Mutating an antibody Fv against small ribosomal subunit protein uS17

The target is small ribosomal subunit protein uS17: MREGKRKNMSNKKVLTGIVVDAKCDKTIKVMVSRMIMHKTYKKIVKKRKNYVVHDEHNQYKCGDVVKIQEHIPISATKRWIVI

The starting heavy (HC) and light (LC) variable domains, each numbered sequentially: VH: QVQLTESGPGLVAPSQSLSITCTVSGFSLSYYDIHWVRQPPGKGLEWLVVIDSGGDTYYNSALKSRLSISKDNSKSQVFLKMNSLQTDDTAMYYCARLDARDYWGQGTTLTVSS VL: DIELTQSPATLSVTPGDSVSLSCRASQSIEDELHWYQQKSHESPRLLIKYAKYLMSGIPSRFSGSGSGTDFTLSINSVETEDFGMYFCQQDRAYPYTFGGGTKLEIK

Backbone model:
Amino acid sequence: MREGKRKNMSNKKVLTGIVVDAKCDKTIKVMVSRMIMHKTYKKIVKKRKNYVVHDEHNQYKCGDVVKIQEHIPISATKRWIVI
Amino acid sequence: QVQLTESGPGLVAPSQSLSITCTVSGFSLSYYDIHWVRQPPGKGLEWLVVIDSGGDTYYNSALKSRLSISKDNSKSQVFLKMNSLQTDDTAMYYCARLDARDYWGQGTTLTVSS
Amino acid sequence: DIELTQSPATLSVTPGDSVSLSCRASQSIEDELHWYQQKSHESPRLLIKYAKYLMSGIPSRFSGSGSGTDFTLSINSVETEDFGMYFCQQDRAYPYTFGGGTKLEIK
Repeated sequence: MREGKRKNMSNKKVLTGIVVDAKCDKTIKVMVSRMIMHKTYKKIVKKRKNYVVHDEHNQYKCGDVVKIQEHIPISATKRWIVI
Repeated sequence: QVQLTESGPGLVAPSQSLSITCTVSGFSLSYYDIHWVRQPPGKGLEWLVVIDSGGDTYYNSALKSRLSISKDNSKSQVFLKMNSLQTDDTAMYYCARLDARDYWGQGTTLTVSS
Repeated sequence: DIELTQSPATLSVTPGDSVSLSCRASQSIEDELHWYQQKSHESPRLLIKYAKYLMSGIPSRFSGSGSGTDFTLSINSVETEDFGMYFCQQDRAYPYTFGGGTKLEIK
């Protein structure tokens, strides 16, 4: 089963995003952007993705900039922690 | 504390080349993109170029033939070069992190004049 | 390239007035529009990210709205510290572009 394979420290992704929702206990939604080549327009364009992120101490609010890191699942939907 | 600092020649003659260094601290260049933006006196901001965390570069197409950017992650430095300077290249030059939060250097002035 | 057109070019107001600054994009940039303030002899400062998200430490009298091509920065009850230049910026696509700016000045 490839799904349970742990990444080592050199392969863990660290992303930077902005908190867009912080209403749930110990859980924030973080929007992260990346630039990709759009083949039709031949331009580098932004793609965004929302991540469900664990915030153990409820310390982040909407508008805050956070770093998030891959983690083994903390819950059914939380595979990222704020660092 | 995140900090960016530009260092450049100040005054340069027309047709010569510009070399500006951005020195960063408080973060790693292997995780963050660095942008260069300039501002002519009394005018607006013009984006020049980015070098991303992986070292890929994307240039303002109007200036691409004259610009190059590189970095040395181990020295925490990003290098901007611009060839064939003209008087209308006179501006304040900034390096910046423009991700989810902005961090700008204080800028360095380039004057292109004989 | 995505062109951003700001209006008005200059806005002269008395402290206490409420104002709105406009930014229009030449094509849809969804919500990838950000607002900066720049005071004389300073680097730009980010006020609002993604059209409407007020950055930490920015006074609540600032707000942003819009999506697609039409965006507005609003300042409720302008204070003396708010005078300066305001720029919109898009990061939907490279090259990043800035609007020409709106100067907010005392009447």

All structures and effects on binding described here are computed predictions, not laboratory measurements.

Q: HC Y31V/D99E changes a residue in CDR-H1 and one in CDR-H3, neither in steady contact with the target. How does this variant compare with the starting design, our parent sequence?

A: It scores below the parent sequence and is set aside. It cannot be placed reliably on the target, and the original contacts do not explain the drop.

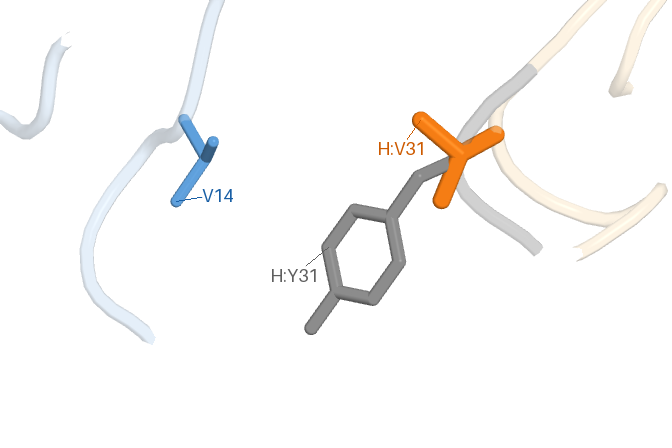
HC Y31V near target V14, with the old side chain gray, the new one orange and the target blue. Here and below, any dashes link polar atoms that lie close in one sampled model; the text counts only contacts that most of the models share.

Q: LC Y53 rests on target V20, LC D91 forms a salt bridge with target K46, and LC A93 touches target V45. LC Y94 lies against target M35 and I44, pairing its backbone with the latter. What does LC Y53K/D91N/A93L/Y94T do?

A: Predicted binding is probably weaker, so the parent sequence stays. The new contacts are uncertain. Asparagine lacks the charge to pair with lysine, and threonine covers less surface than tyrosine, so either change could contribute.

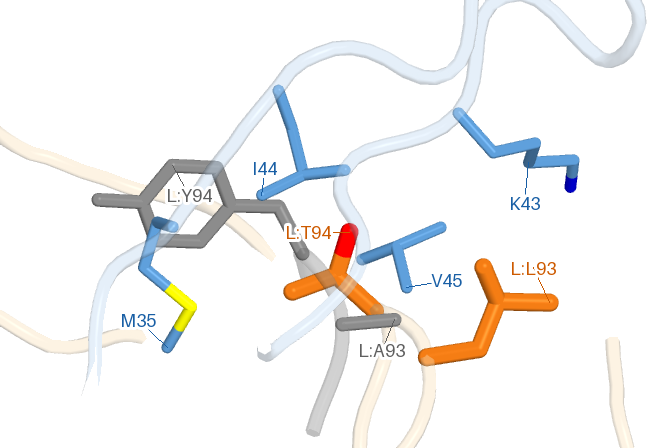
LC A93L/Y94T beside target M35, K43, I44 and V45.

Q: HC Y58 contacts target I44. LC D31 forms a salt bridge with target R48, LC E32 does so with both K46 and R48, and LC Y96 grazes target M35. What follows from HC Y58H with LC D31Y/E32S/Y96E?

A: Predicted binding is reduced, and the mutations are dropped. No dependable structure emerges. Removing both acidic partners of target R48 at once is a plausible cost, though the other mutations may matter too.

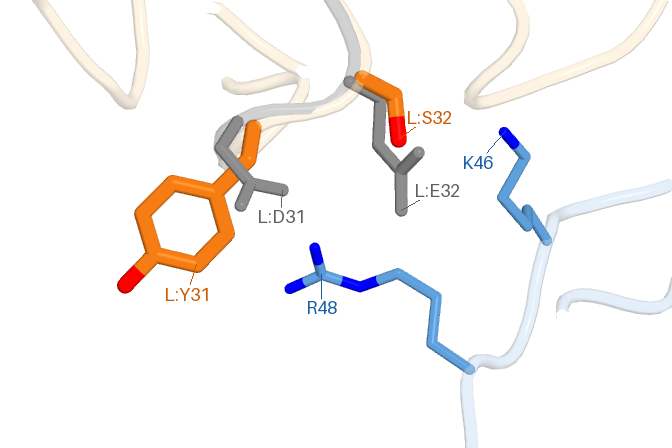
LC D31Y/E32S, laid onto the parent sequence's pose, with target K46 and R48.

Q: HC A100V with LC A93L enlarges two alanines. The first sits against target G17 and V65, the second against target V45. How does the added bulk fare?

A: The variant probably scores below the parent sequence and is not kept. Its binding geometry is unresolved. Crowding is conceivable, but no modelled contact demonstrates it at either position.

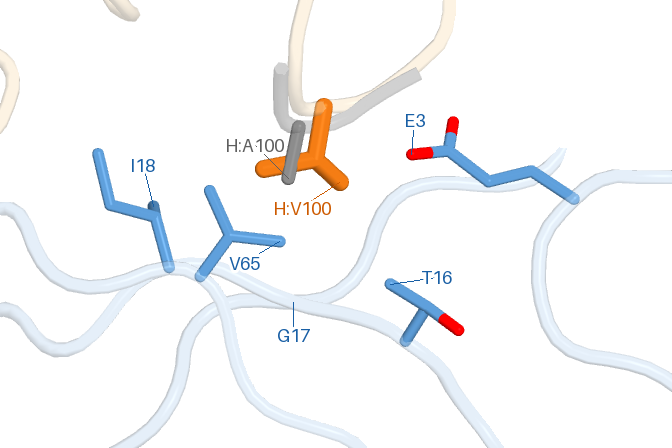
HC A100V with target E3, T16, G17, I18 and V65.

Q: LC S56 hydrogen bonds to target D64, while LC R92 bonds to the backbone of target K46 through both its own backbone and its side chain. What is the effect of LC S56H/R92D?

A: Predicted binding is weaker, and the parent sequence stands. Without a trustworthy pose, we can only suggest that histidine fits poorly in serine's place, or that aspartate is unwelcome next to the already acidic LC D91.

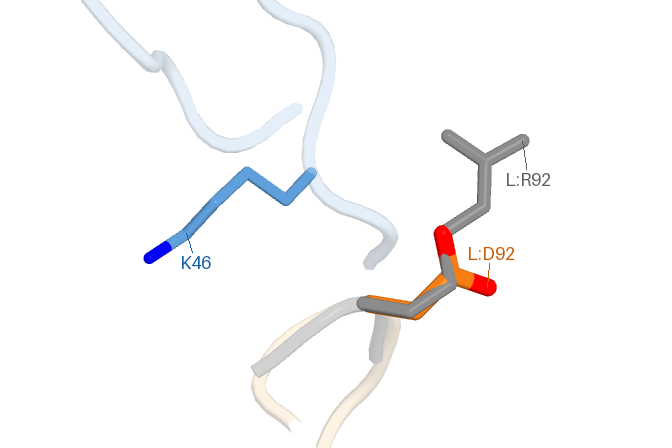
LC R92D beside target K46.

Q: HC D99 has no steady target contact. LC Y53 meets target V20, LC Y94 covers target M35 and I44, and LC Y96 brushes that same methionine. How does HC D99S with LC Y53F/Y94N/Y96F compare?

A: It scores below the parent sequence, which is retained. Its contacts cannot be assigned. Both phenylalanines preserve a ring, so the small, polar LC N94 facing a hydrophobic patch is a reasonable suspect, although it is not tested alone.

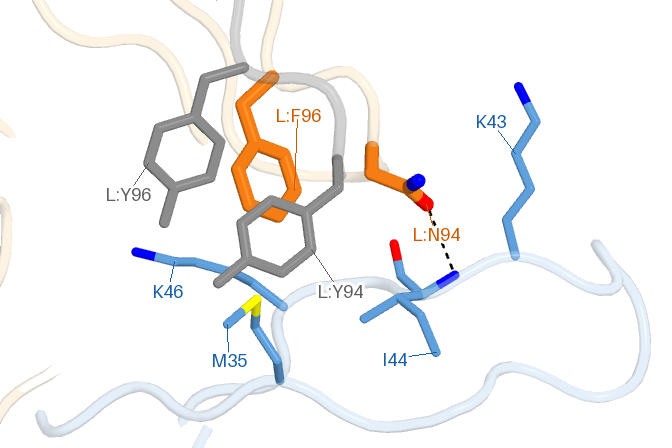
LC Y94N/Y96F with target M35, K43, I44 and K46.

Q: HC Y31 lacks a steady partner, HC Y58 leans on target I44, and LC A93 and Y94 together contact target V45, M35 and I44. What happens with HC Y31W/Y58D and LC A93I/Y94V?

A: Predicted binding is reduced, and nothing carries forward. The placement is uncertain, but both aromatic rings around target I44 are gone, one replaced by a charge. This may leave the isoleucine poorly covered.

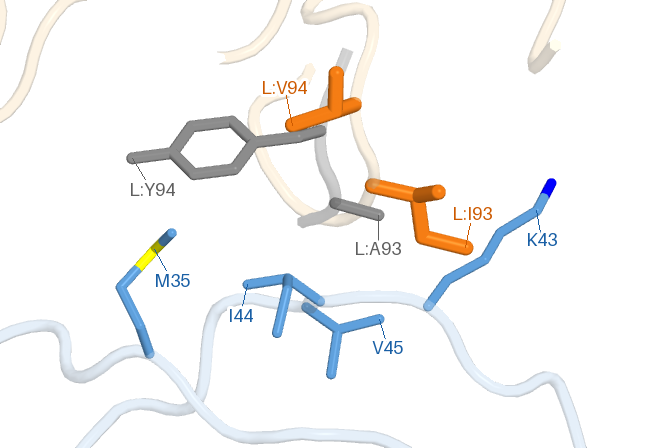
LC A93I/Y94V facing target M35, K43, I44 and V45.

Q: HC Y32 hydrogen bonds to target T16, and HC A100 touches target G17 and V65. LC Y53 contacts target V20, and LC R92 bonds to the backbone of target K46. Where does HC Y32I/A100G with LC Y53F/R92Y land?

A: It scores below the parent sequence and is discarded. No reliable complex is predicted. Glycine removes a contacting methyl group and makes a loop more flexible, which is one possible cause among several.

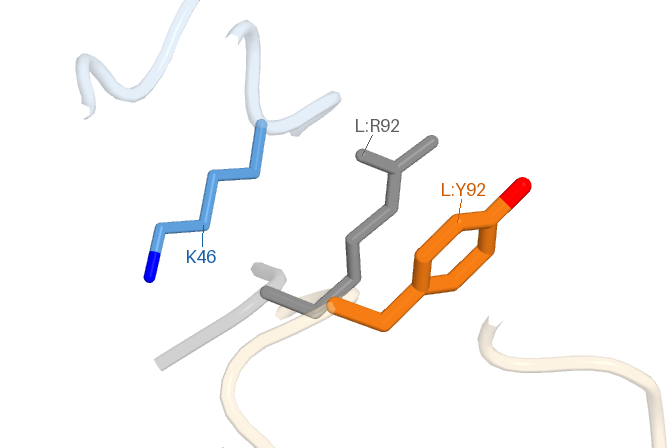
LC R92Y next to target K46.

Q: HC Y32 and Y58 contact target T16 and I44, respectively. LC Y50 lies on target I18 and M31 and hydrogen bonds to S33, while LC L54 skims target G63. What comes of HC Y32D/Y58W with LC Y50E/L54S?

A: Predicted binding is about unchanged, and the parent sequence stays. The pose is too uncertain for contacts to explain why such substantial chemical changes make so little difference.

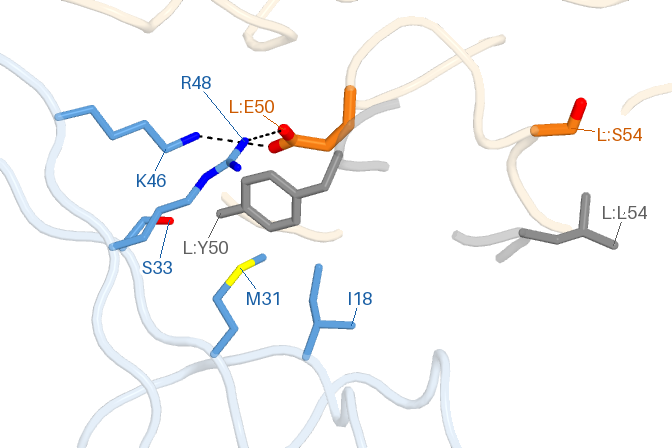
LC Y50E/L54S with target I18, M31, S33, K46 and R48.

Q: LC D31Y/K49P replaces a salt bridge partner of target R48 and a framework lysine that touches target I18. How does the prediction respond?

A: Predicted binding is weaker, so the pair is dropped. The new arrangement is unclear. The missing charge could be responsible, as could proline, which restricts the backbone just before CDR-L2.

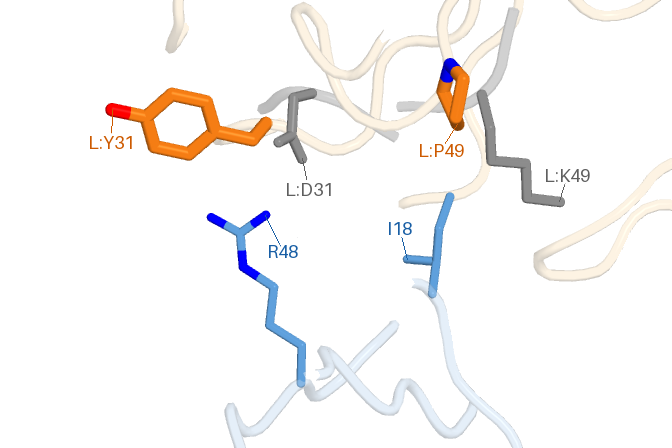
LC D31Y/K49P near target I18 and R48.

Q: LC Y53 and A93 touch target V20 and V45, respectively, LC D91 pairs with the charge of target K46, and HC D99 has no steady partner. What does HC D99E with LC Y53N/D91Y/A93I yield?

A: The variant scores below the parent sequence and is not adopted. Its contacts remain undetermined. Both variants that replace LC D91 trend downward, hinting that its salt bridge matters, but both also change LC Y53 and A93.

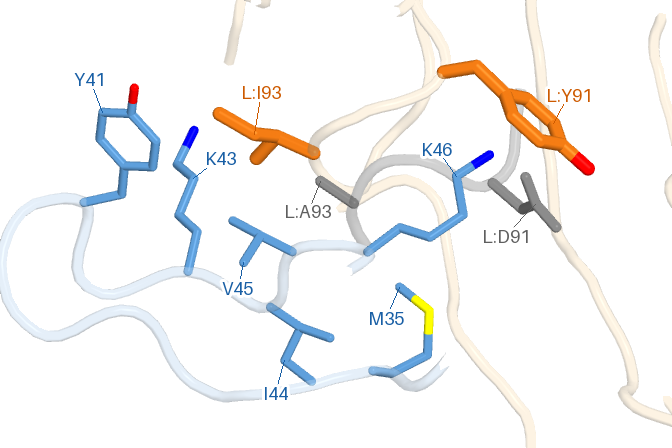
LC D91Y/A93I with target M35, Y41, K43, I44, V45 and K46.

Q: HC A100 meets target G17 and V65, and LC E32 forms salt bridges with target K46 and R48. LC Y94 covers target M35 and I44, while LC Y96 only just reaches the methionine. What about HC A100I with LC E32Y/Y94M/Y96L?

A: Predicted binding is essentially unchanged, and the parent sequence is kept. In a shifted pose, HC I100 adds target I18 to its contacts, while LC Y50 loses it. LC Y32 lies against target K46 and R48 and hydrogen bonds to the K46 backbone. LC M94 preserves the old tyrosine's contacts, and LC L96 has no steady partner. Gains and losses may cancel, and the charge at LC 32 appears replaceable.

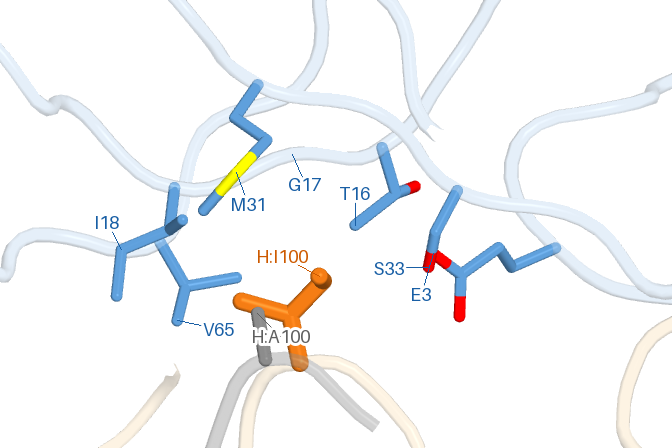
HC A100I among target E3, T16, G17, I18, M31, S33 and V65.

Q: HC S30 makes no steady contact. LC E32 pairs with target K46 and R48, LC Y50 contacts target I18, M31 and S33, and LC R92 bonds to the backbone of target K46. How does HC S30T with LC E32V/Y50F/R92L fare?

A: Predicted binding is far stronger, and this variant becomes the parent sequence. The pose shifts. LC V32 gives up the salt bridges but still touches target K46. LC F50, lacking the hydroxyl that bonded to target S33, now lies against M31, K46 and R48. LC L92 keeps the backbone pairing with target K46, and HC T30 has no steady partner.

Elsewhere, HC D99 gains contact with target M1, LC Y53 with target M31 and LC M55 with target I18, while LC Y94 loses its backbone bond to target I44. Lysine and arginine have long hydrocarbon stems, so nonpolar neighbours may help the light chain seat better here. No single mutation can take the credit.

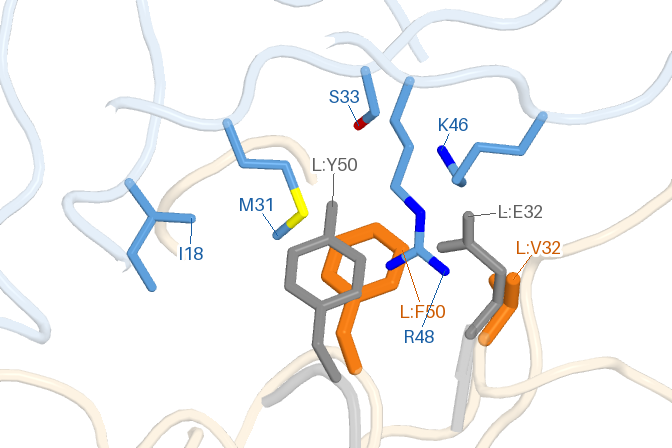
LC E32V/Y50F with target I18, M31, S33, K46 and R48.

Q: In this parent sequence, HC T57 has no steady target contact, and LC A93 lightly brushes target M35, I44 and V45. What does HC T57K with LC A93T do?

A: Predicted binding is improved, and both mutations join the parent sequence. LC T93 rests against target K43 and hydrogen bonds to the backbone of target I44. HC K57 makes no steady contact, and HC D99 loses target M1. Threonine's compact shape and hydroxyl plausibly suit this strand, although an indirect contribution from HC K57 cannot be excluded.

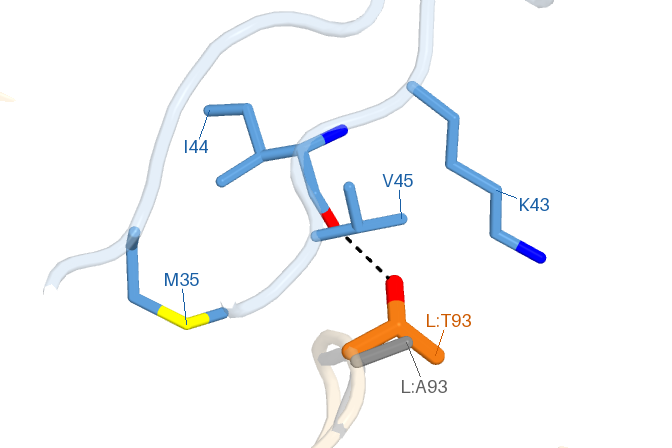
LC A93T beside target M35, K43, I44 and V45.

Q: HC R101 touches target V65, and LC S56 now hydrogen bonds to target K61, G63 and D64. LC L92 pairs with the backbone of target K46, and LC Y94 covers target M35 and I44. What follows from HC R101F with LC S56R/L92M/Y94W?

A: The variant scores far below the parent sequence and is set aside. It has no dependable pose. A long arginine may not fit where serine nestles against the target, in keeping with the drop for the variant containing LC S56H, but neither mutation is isolated.

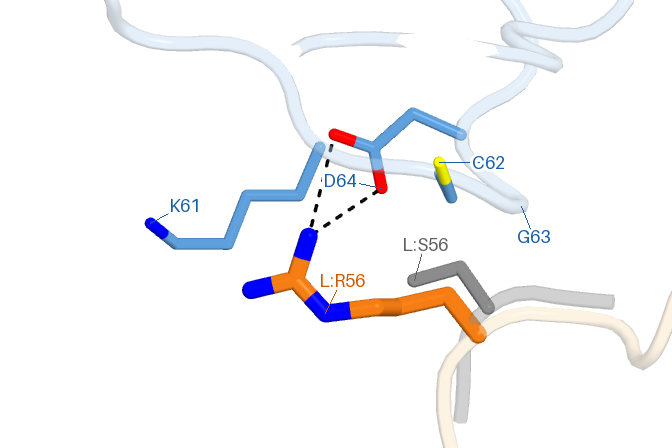
LC S56R with target K61, C62, G63 and D64.

Q: LC K52 has no steady partner, while LC T93 contacts target K43 and bonds to the backbone of target I44. How does LC K52E/T93D compare?

A: Predicted binding is greatly reduced, so the parent sequence remains. The new contacts cannot be trusted. A charged aspartate cannot donate a hydrogen bond as threonine does, which may outweigh any attraction to target K43. The charge reversal at LC 52 could also contribute.

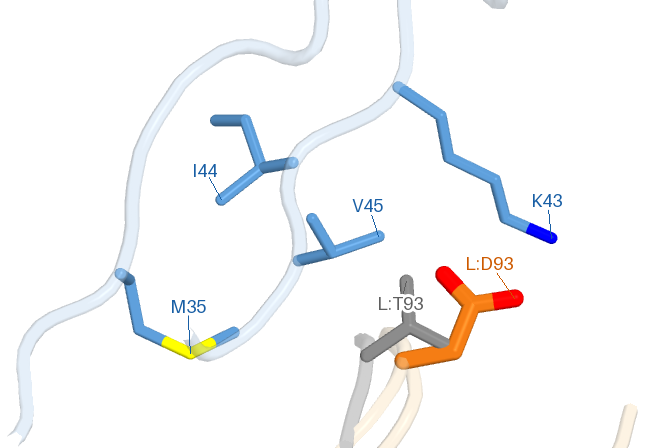
LC T93D, laid onto the parent sequence's pose, with target M35, K43, I44 and V45.

The best design carries HC S30T/T57K and LC E32V/Y50F/R92L/A93T. It scores far above the start, and its interface is predicted with moderate confidence.

Its sequence is: VH: QVQLTESGPGLVAPSQSLSITCTVSGFSLTYYDIHWVRQPPGKGLEWLVVIDSGGDKYYNSALKSRLSISKDNSKSQVFLKMNSLQTDDTAMYYCARLDARDYWGQGTTLTVSS VL: DIELTQSPATLSVTPGDSVSLSCRASQSIEDVLHWYQQKSHESPRLLIKFAKYLMSGIPSRFSGSGSGTDFTLSINSVETEDFGMYFCQQDLTYPYTFGGGTKLEIK

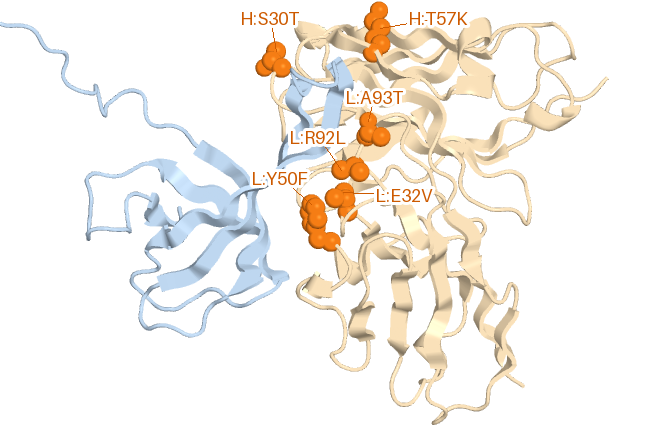
The final complex, with the target pale blue, the binder pale orange and side chains that differ from the start as orange spheres.

The predictions favor a binder that follows the target strand from K43 to R48, hydrogen bonding to its backbone and covering its side chains. A small hydroxyl-bearing residue at LC 93 and the backbone of LC L92 supply those bonds. Nonpolar LC V32 and F50 lie against target K46, while acidic LC D91 and D31 keep salt bridges to target K46 and R48, respectively.

The target's hydrophobic surface is matched by rings and other nonpolar groups: HC Y58 and LC Y94 on target I44, LC Y94 also on target M35, LC Y53 on target V20 and M31, and LC M55 on target I18. HC A100 and R101 cover target V65, and the small, polar LC S56 suits target K61, G63 and D64.

The predictions disfavor variants that remove the acids at LC 31 or 91, enlarge LC 56, shrink LC 94 to a short side chain, or put aspartate, isoleucine or probably leucine at LC 93. Adding acids merely because the target is rich in lysine and arginine finds no support. Since every variant combines mutations, these preferences for individual positions remain inferences.